A tryptophan on one of the target's helices is the landmark of this site, offering a broad indole ring among neighbours that are largely glutamine and alanine. The target is a YlxR family protein from Leptolyngbyales, possibly one domain of it, and the binder is a nanobody. All structures and outcomes here are computed, by comparing predicted interfaces, and none is measured.

Target sequence: MKPNLRCCVSCRKIADKEDFWRIVRVYSTRTVQLDHGMGRSAYLCPTAACLQAAQKKNRLARALRVTVPETLYQVLWQRLAEDSASPRTPDPDATFPSSQASPPVQGLG

Starting nanobody: QVQLQESGGGLVQAGGSLRLSCAVSGISASDAVMYWYRQAPGKQRELVAIIFFGGGTNYADSAKGRFTISRDNTKNTVYLQMDNLKPEDTAVYYCNALSDRGDYWGQGTQVTVSS

The two are predicted to dock like this:
């Protein structure tokens, strides 16, 4: 069985590659894209903590040896907002939202 | 302790405007990605607008051209300016702060747009 383990650029967690976002510097164009493509890759936990650390400390650019556009980080923060429909926190009732509740979300249209 | 408090909702005629405020305490609003969501009765909550760390913004298609998110760091407050309001904009609007510090939500403010 082929090992599919990868390491998060921010927290160094080792897990199956499917547990991470994959950021790719495309070999032919040296541009950066998400999820697909052939080229040098970096892996990142899909969490605010790891994303913020990668952004603040420029970890993706260092791992990929290329400038990472701000729009790539913006897409990842948008993914976190869209993934808020996942059960990270309890969904408040429609009649009394609380300041600590995290209701389900729909993505940007 | 981090708290978000929305205000500025209310009843408005179609075509009108409202400005929502989200007062942030316990963290700087510039140290989080700030989001506005809304939830209409019987519907799932949907993302409306984002303001990122560096001040860049993004909007849902339903809000583009009509809504503007902004941040005033001196008041530690995030705003949602809503213009040309439509009955379809009727919802509870929620402010959300997400960072490595945590994921914080306000209690929501009701916006009702009558035709």
């Amino acid at each position: 069985m082929k090992p599919n383990l990868r390491c998060c650029v921010s927290c160094r967690k080792i897990a199956d590659k499917e547990d991470f976002w994959r950021i790719v510097r495309v070999y032919s164009t040296r541009t950066v894209q998400l999820d697909h493509g052939m080229g040098r890759s970096a892996y990142l936990c899909p969490t605010a903590a790891c994303l913020q650390a990668a952004q603040k400390k420029n970890r993706l650019a260092r791992a990929l040896r290329v400038t990472v556009p701000e729009t790539l980080y913006q897409v990842l923060w948008q993914r976190l907002a869209e993934d808020s429909a996942s059960p990270r926190t309890p969904d408040p009732d429609a009649t009394f939202p609380s300041s600590q509740a995290s209701p389900p979300v729909q993505g940007l249209g | 302790q981090v708290q978000l408090q929305e205000s500025g909702g209310g009843l408005v005629q179609a075509g009108g405007s409202l400005r929502l405020s989200c007062a942030v305490s316990g963290i700087s609003a510039s140290d989080a990605v700030m989001y506005w969501y809304r939830q209409a009765p019987g519907k799932q909550r949907e993302l409306v607008a984002i303001i990122f760390f560096g001040g860049g913004t993004n909007y849902a298609d339903s809000a583009k051209g009509r809504f503007t998110i902004s941040r005033d760091n001196t008041k530690n407050t995030v705003y949602l300016q809503m213009d040309n309001l439509k009955p379809e904009d009727t919802a509870v609007y929620y402010c959300n702060a997400l960072s490595d510090r945590g994921d914080y939500w306000g209690q929501g403010t009701q916006v009702t747009v009558s035709s």

Residues are numbered sequentially along each chain, not by an antibody scheme. The tryptophan is target W77, and in the starting model the binder surrounds it with V33 from CDR1, F52 and F53 from CDR2, and L98 from CDR3. Binder Y35 and Y37 hydrogen-bond to the target backbone at W77 and A81, respectively. Further along, the nanobody framework meets P97, V105 and Q106 in the target's tail.

Each step applies one or more swaps to the parent sequence, meaning the best design so far.

## Step 1: position 99

S99V, in CDR3, is predicted to be strongly deleterious. The serine only grazes target A48 and Q52, yet with valine the nanobody has no reliable placement. Such light contacts do not explain the loss, though a β-branched residue may disturb the loop between binder L98 and D100.

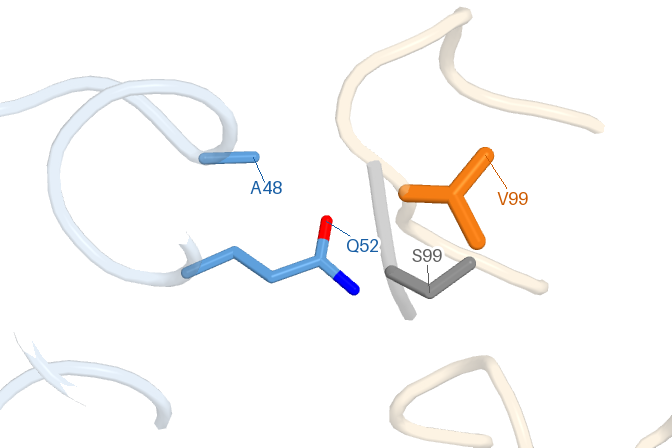
S99V beside target A48 and Q52, with the old side chain gray, the new one orange and target residues blue. Each close-up shows one of several predicted models, with close polar atoms joined by dashes; the text follows the consensus of the predictions, so the two can differ.

## Step 2: position 53

With F53L, predicted binding is reduced. Leucine lies against target Q52 and W77, as the phenylalanine does, but the pose shifts. Since the partners are the same, the difference is probably one of shape: a flat ring can cover an indole and an amide more fully than a branched aliphatic group.

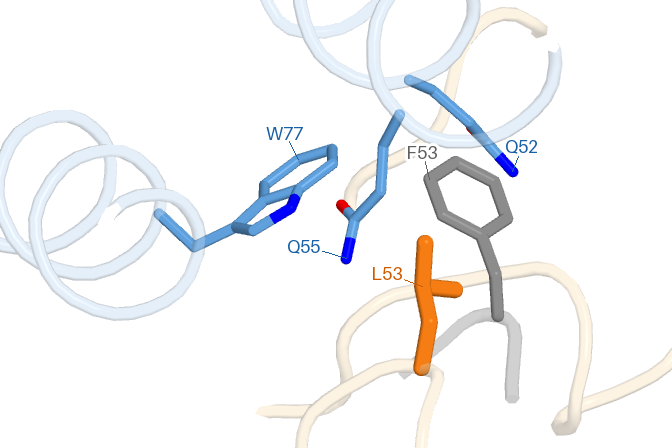
F53L with target Q52, Q55 and W77.

## Step 3: positions 58 and 98

N58S+L98W scores far below the parent sequence. Binder N58 is peripheral, brushing target Q78 and L108, whereas L98 nestles among A48, W77 and L80. The variant cannot be docked with confidence. Tryptophan may be too large for the leucine's niche, although the two swaps cannot be separated.

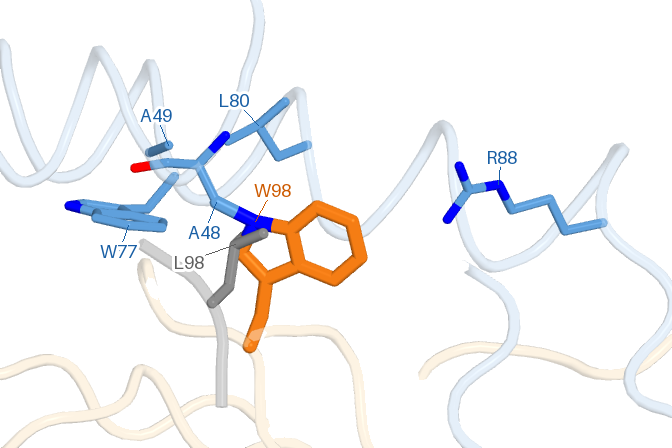
L98W among target A48, A49, W77, L80 and R88.

## Step 4: positions 56 and 103

G56T+D103Y sharply reduces predicted binding. In the parent sequence, G56 of CDR2 just reaches target Q74, and D103 of CDR3 forms a salt bridge with target R88. Threonine could restrict the CDR2 backbone, or tyrosine could be hard to accommodate, but there is no dependable model of the variant to tell us which.

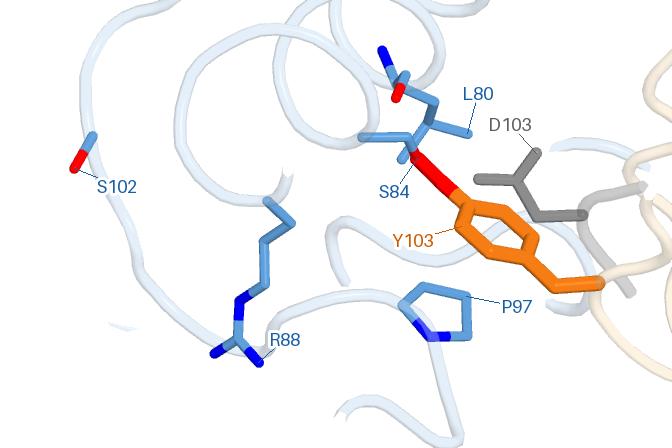
D103Y near target L80, S84 and R88.

## Step 5: positions 52 and 98

The pair F52W+L98M is predicted to be highly deleterious. Both original residues touch target W77, with F52 also meeting Q74 and L98 meeting A48 and L80. After the swaps, no convincing complex emerges. A larger ring and a more flexible chain are still hydrophobic, so hydrophobicity alone seems insufficient here.

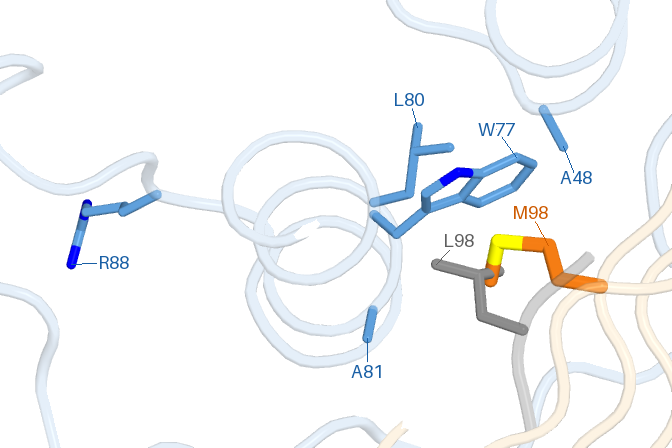
L98M with target A48, W77, L80 and A81.

## Step 6: positions 33 and 104

V33I+Y104S scores far below the parent sequence. Binder V33 rests on target W77, while Y104 has no lasting target contact, and the variant's placement is uncertain. The extra carbon at 33 might crowd the indole, or losing the tyrosine might deprive CDR3 of internal support.

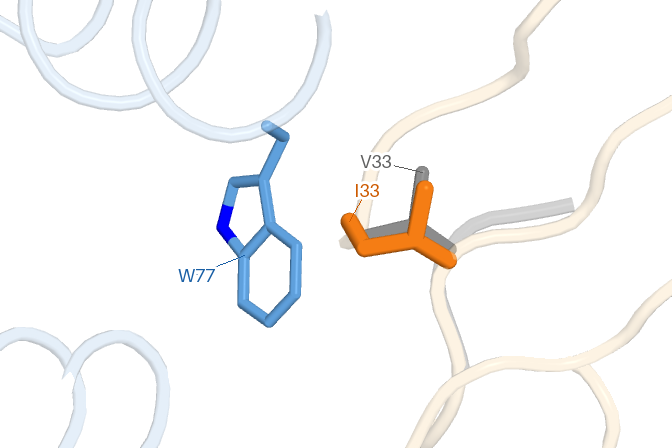
V33I next to target W77.

## Step 7: position 53

Predicted binding is greatly reduced by F53P. The phenylalanine covers target Q52 and W77, and the proline variant finds no credible binding mode. Proline offers much less reach and also constrains the backbone, which may be why it fares worse than leucine.

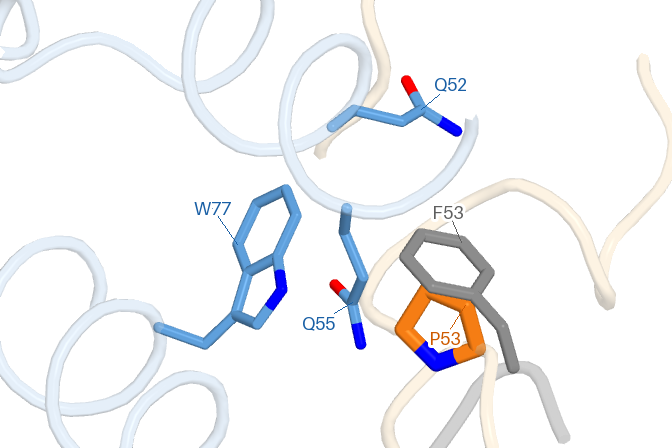
F53P with target Q52, Q55 and W77.

## Step 8: positions 98 and 103

L98I+D103N is predicted to be strongly deleterious. These swaps alter the leucine seated against target A48, W77 and L80 and neutralize the aspartate paired with R88, leaving the complex poorly defined. Isoleucine branches closer to the backbone and may fit the niche badly, but this step alone cannot apportion the loss.

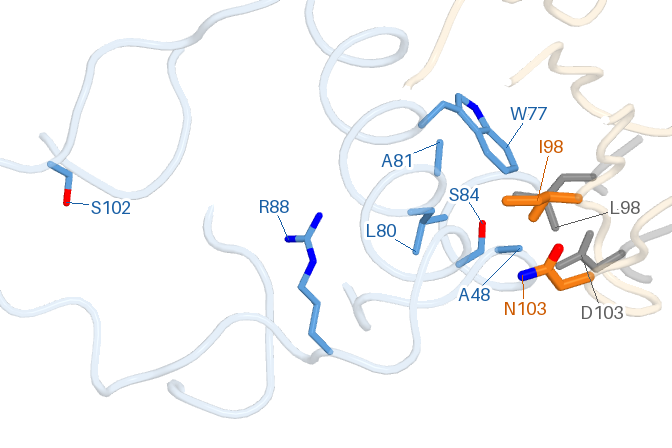
L98I+D103N with target A48, W77, L80 and R88.

## Step 9: position 50

I50L, in CDR2, scores far below the parent sequence. Isoleucine leans on target Q78, and its isomer yields no trustworthy pose. With size and hydrophobicity essentially conserved, branching is the likely issue, either against the target helix or within the nanobody's own sheet.

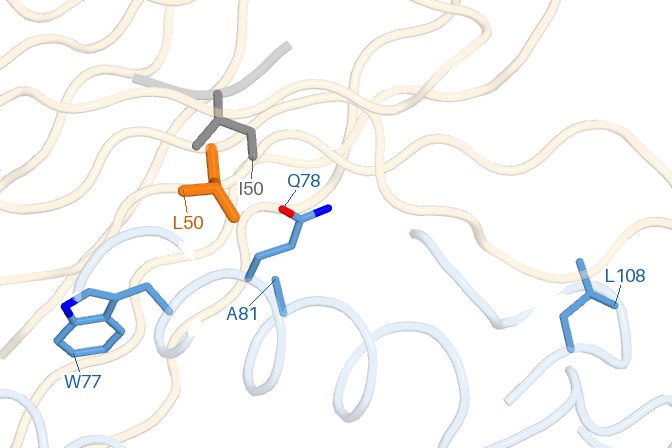
I50L near target W77, Q78, A81 and L108.

## Step 10: positions 50 and 100

For I50S+D100K, predicted binding is severely reduced. Binder I50 normally contacts target Q78, while D100 sits against A49 and Q52 and makes a backbone hydrogen bond to Q52. The variant has no well-defined position on the target. Serine gives up nonpolar surface and lysine adds length and reverses a charge, so either could contribute.

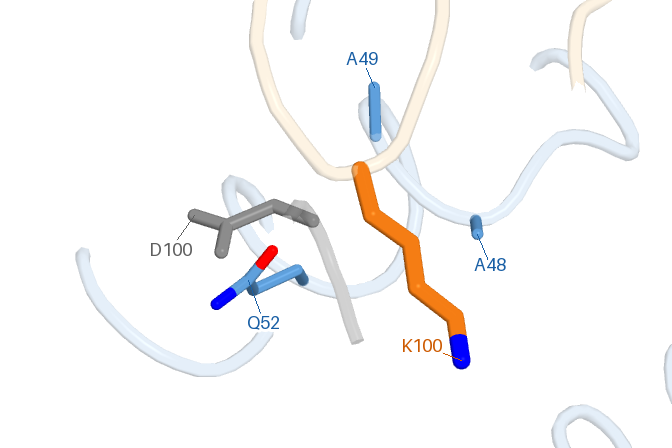
D100K beside target A48, A49 and Q52.

## Step 11: position 103

D103N is predicted to be beneficial, and it is carried forward into the parent sequence. The salt bridge to target R88 disappears, the asparagine finds no persistent partner, and the pose shifts. In the adjusted complex, binder F53 reaches target Q55 as well as Q52 and W77.

The local contacts do not explain the gain, but the salt bridge is evidently dispensable, perhaps because pairing those charges scarcely repays their desolvation. This also points to L98I, alone or in combination, as the trouble in step 8.

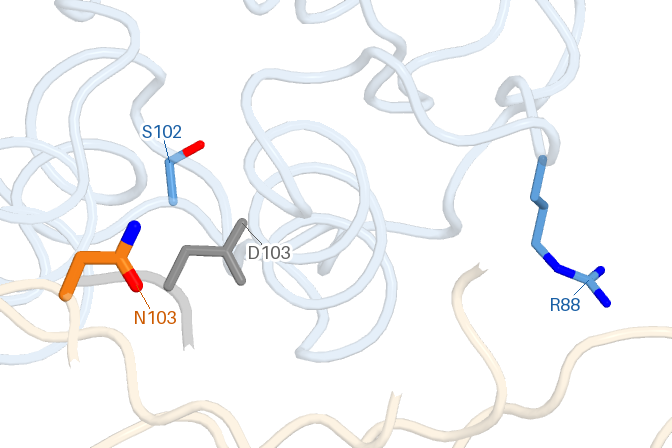
D103N with target R88 and S102.

## Step 12: positions 50 and 53

I50F+F53Q scores below the new parent sequence. The nanobody docks differently: residue 50 moves from target Q78 to V75, and residue 53 leaves Q52, Q55 and W77 to hydrogen-bond with T71. These new contacts apparently do not make up for the old packing, though neither swap is tested alone.

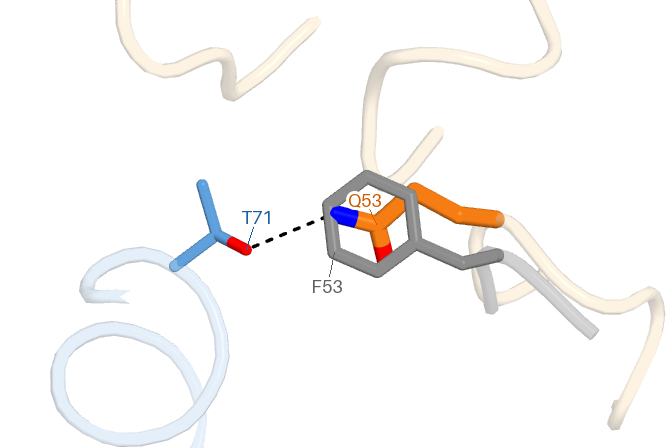
F53Q and target T71, with the old binder superposed on the new pose.

## Step 13: positions 52 and 53

F52E+F53S greatly reduces predicted binding. Together the two phenylalanines span target Q52, Q55, Q74 and W77, and without them the binder cannot be placed reliably. A carboxylate and a small hydroxyl are presumably poor substitutes for two rings against the indole.

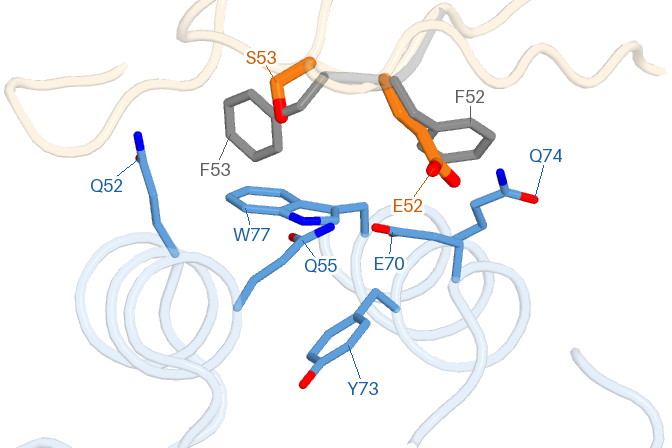
F52E+F53S overlaid on the earlier pose, with target Q52, Q55, Q74 and W77.

## Step 14: position 53

F53P, now on the N103 background, is again predicted to be strongly deleterious. The ring that meets target Q52, Q55 and W77 is removed, and no clear docking remains. The same result in two backgrounds suggests that proline itself is ill suited to this part of CDR2.

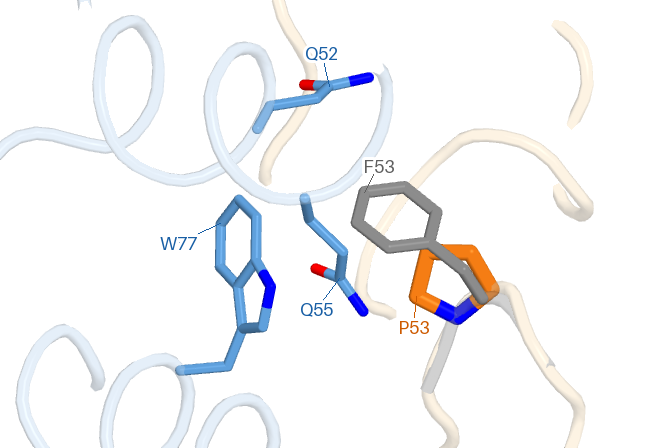
F53P overlaid on the earlier pose, with target Q52, Q55 and W77.

## Step 15: positions 31 and 100

D31M+D100Y scores far below the parent sequence. Both aspartates make backbone hydrogen bonds to target Q52, and D100 also lies against A49 and Q52. The variant's pose is unresolved. Backbone bonds can in principle survive a swap, so the larger side chains may be displacing the loops, or the lost negative charges may matter.

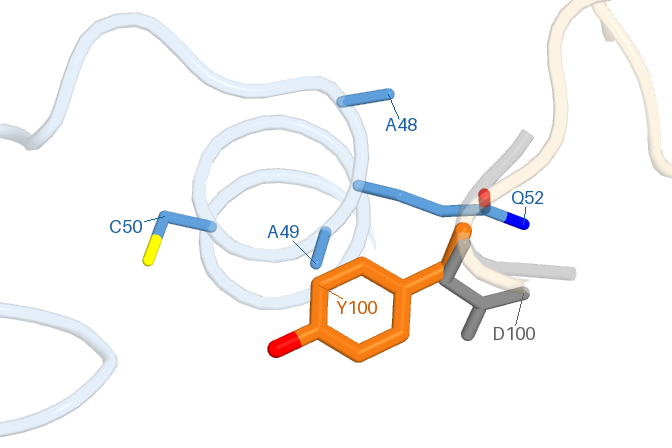
D100Y overlaid on the earlier pose, with target A48, A49, C50 and Q52.

## Step 16: positions 32 and 35

With A32Y+Y35L, predicted binding is improved, and both CDR1 swaps join D103N in the parent sequence. Residue 32 has no sustained target contact as either alanine or tyrosine. Y35 hydrogen-bonds to the backbone of target W77 and presses on A81, whereas L35 only skims A81.

The nanobody adopts a different pose, in which its N58 hydrogen-bonds to target Q78 and its N103 to S84. A shorter residue at 35 may let the helix settle differently, or Y32 may reshape CDR1. Their own contacts do not account for the gain, and the credit belongs to the pair.

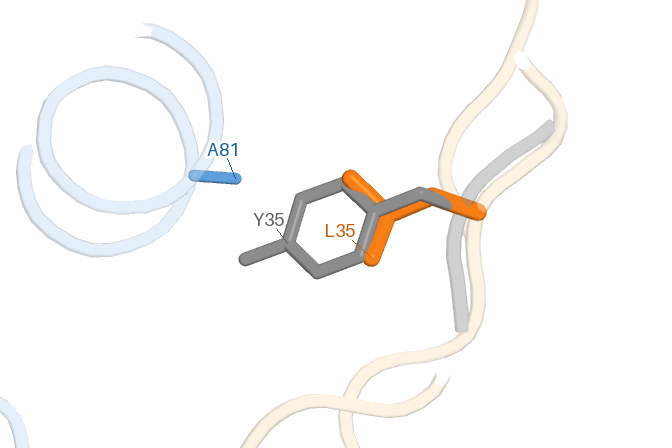
Y35L and target A81, with the old binder superposed on the new pose.

## Step 17: positions 102 and 103

G102V+N103S is predicted to be highly deleterious. Binder G102 lightly contacts target T95 and F96, and N103 has its hydrogen bond to S84. The variant gives no secure model of the complex. Valine may strain or crowd CDR3, and serine may be too short to reach S84, but the effects are not isolated.

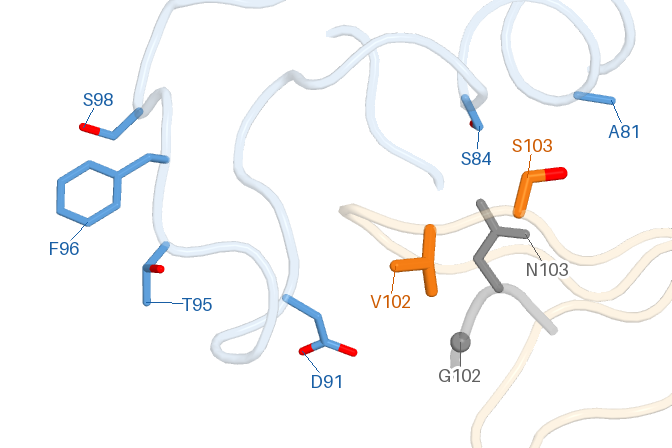
G102V+N103S with target S84, T95 and F96.

## The resulting design

The best design is A32Y+Y35L+D103N. It scores above the starting nanobody, and its interface is predicted with moderate confidence.

Final sequence: QVQLQESGGGLVQAGGSLRLSCAVSGISASDYVMLWYRQAPGKQRELVAIIFFGGGTNYADSAKGRFTISRDNTKNTVYLQMDNLKPEDTAVYYCNALSDRGNYWGQGTQVTVSS

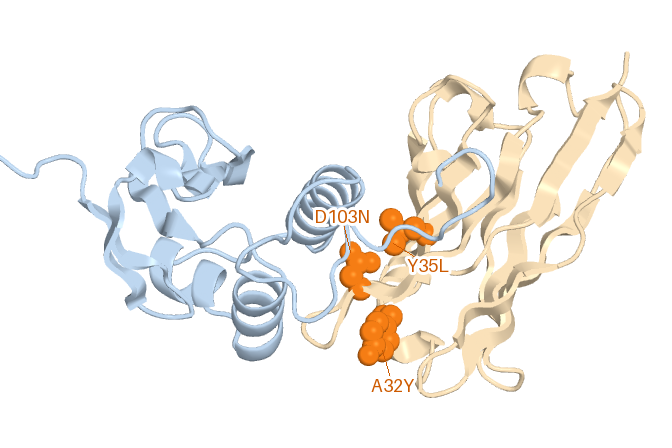
The whole final complex, with the target pale blue, the binder pale orange and the side chains of A32Y+Y35L+D103N as orange spheres.

## What this target wants

The predictions favor a closely fitted hydrophobic collar around target W77: valine at binder position 33, phenylalanines at 52 and 53, and leucine at 98, with isoleucine at 50 against neighbouring Q78. Single swaps support the ring at 53 and the β-branched shape at 50. The case for 33, 52 and 98 rests on contacts and paired swaps, so it is less certain.

Around that core, the preferred model has compact polar residues, with binder D100 at target A49 and Q52, N58 at Q78, and N103 at S84. Neutral asparagine is favored over aspartate at 103. The framework also lies along the helix, with Y37 bonded to the backbone of target A81, L47 against Q78 and E82, and Y37 and W105 against A85. Leucine at 35 and tyrosine at 32 are favored together, and neither the starting salt bridge to target R88 nor the hydrogen bond from binder Y35 needs preserving.

The predictions argue against leucine or proline at 53, leucine at 50 and valine at 99. More tentatively, they disfavor polar replacements for the CDR2 rings, reshaping residue 98, and added bulk at 100 or 102. Near this tryptophan, even a conservative-looking swap can cost much of the predicted binding.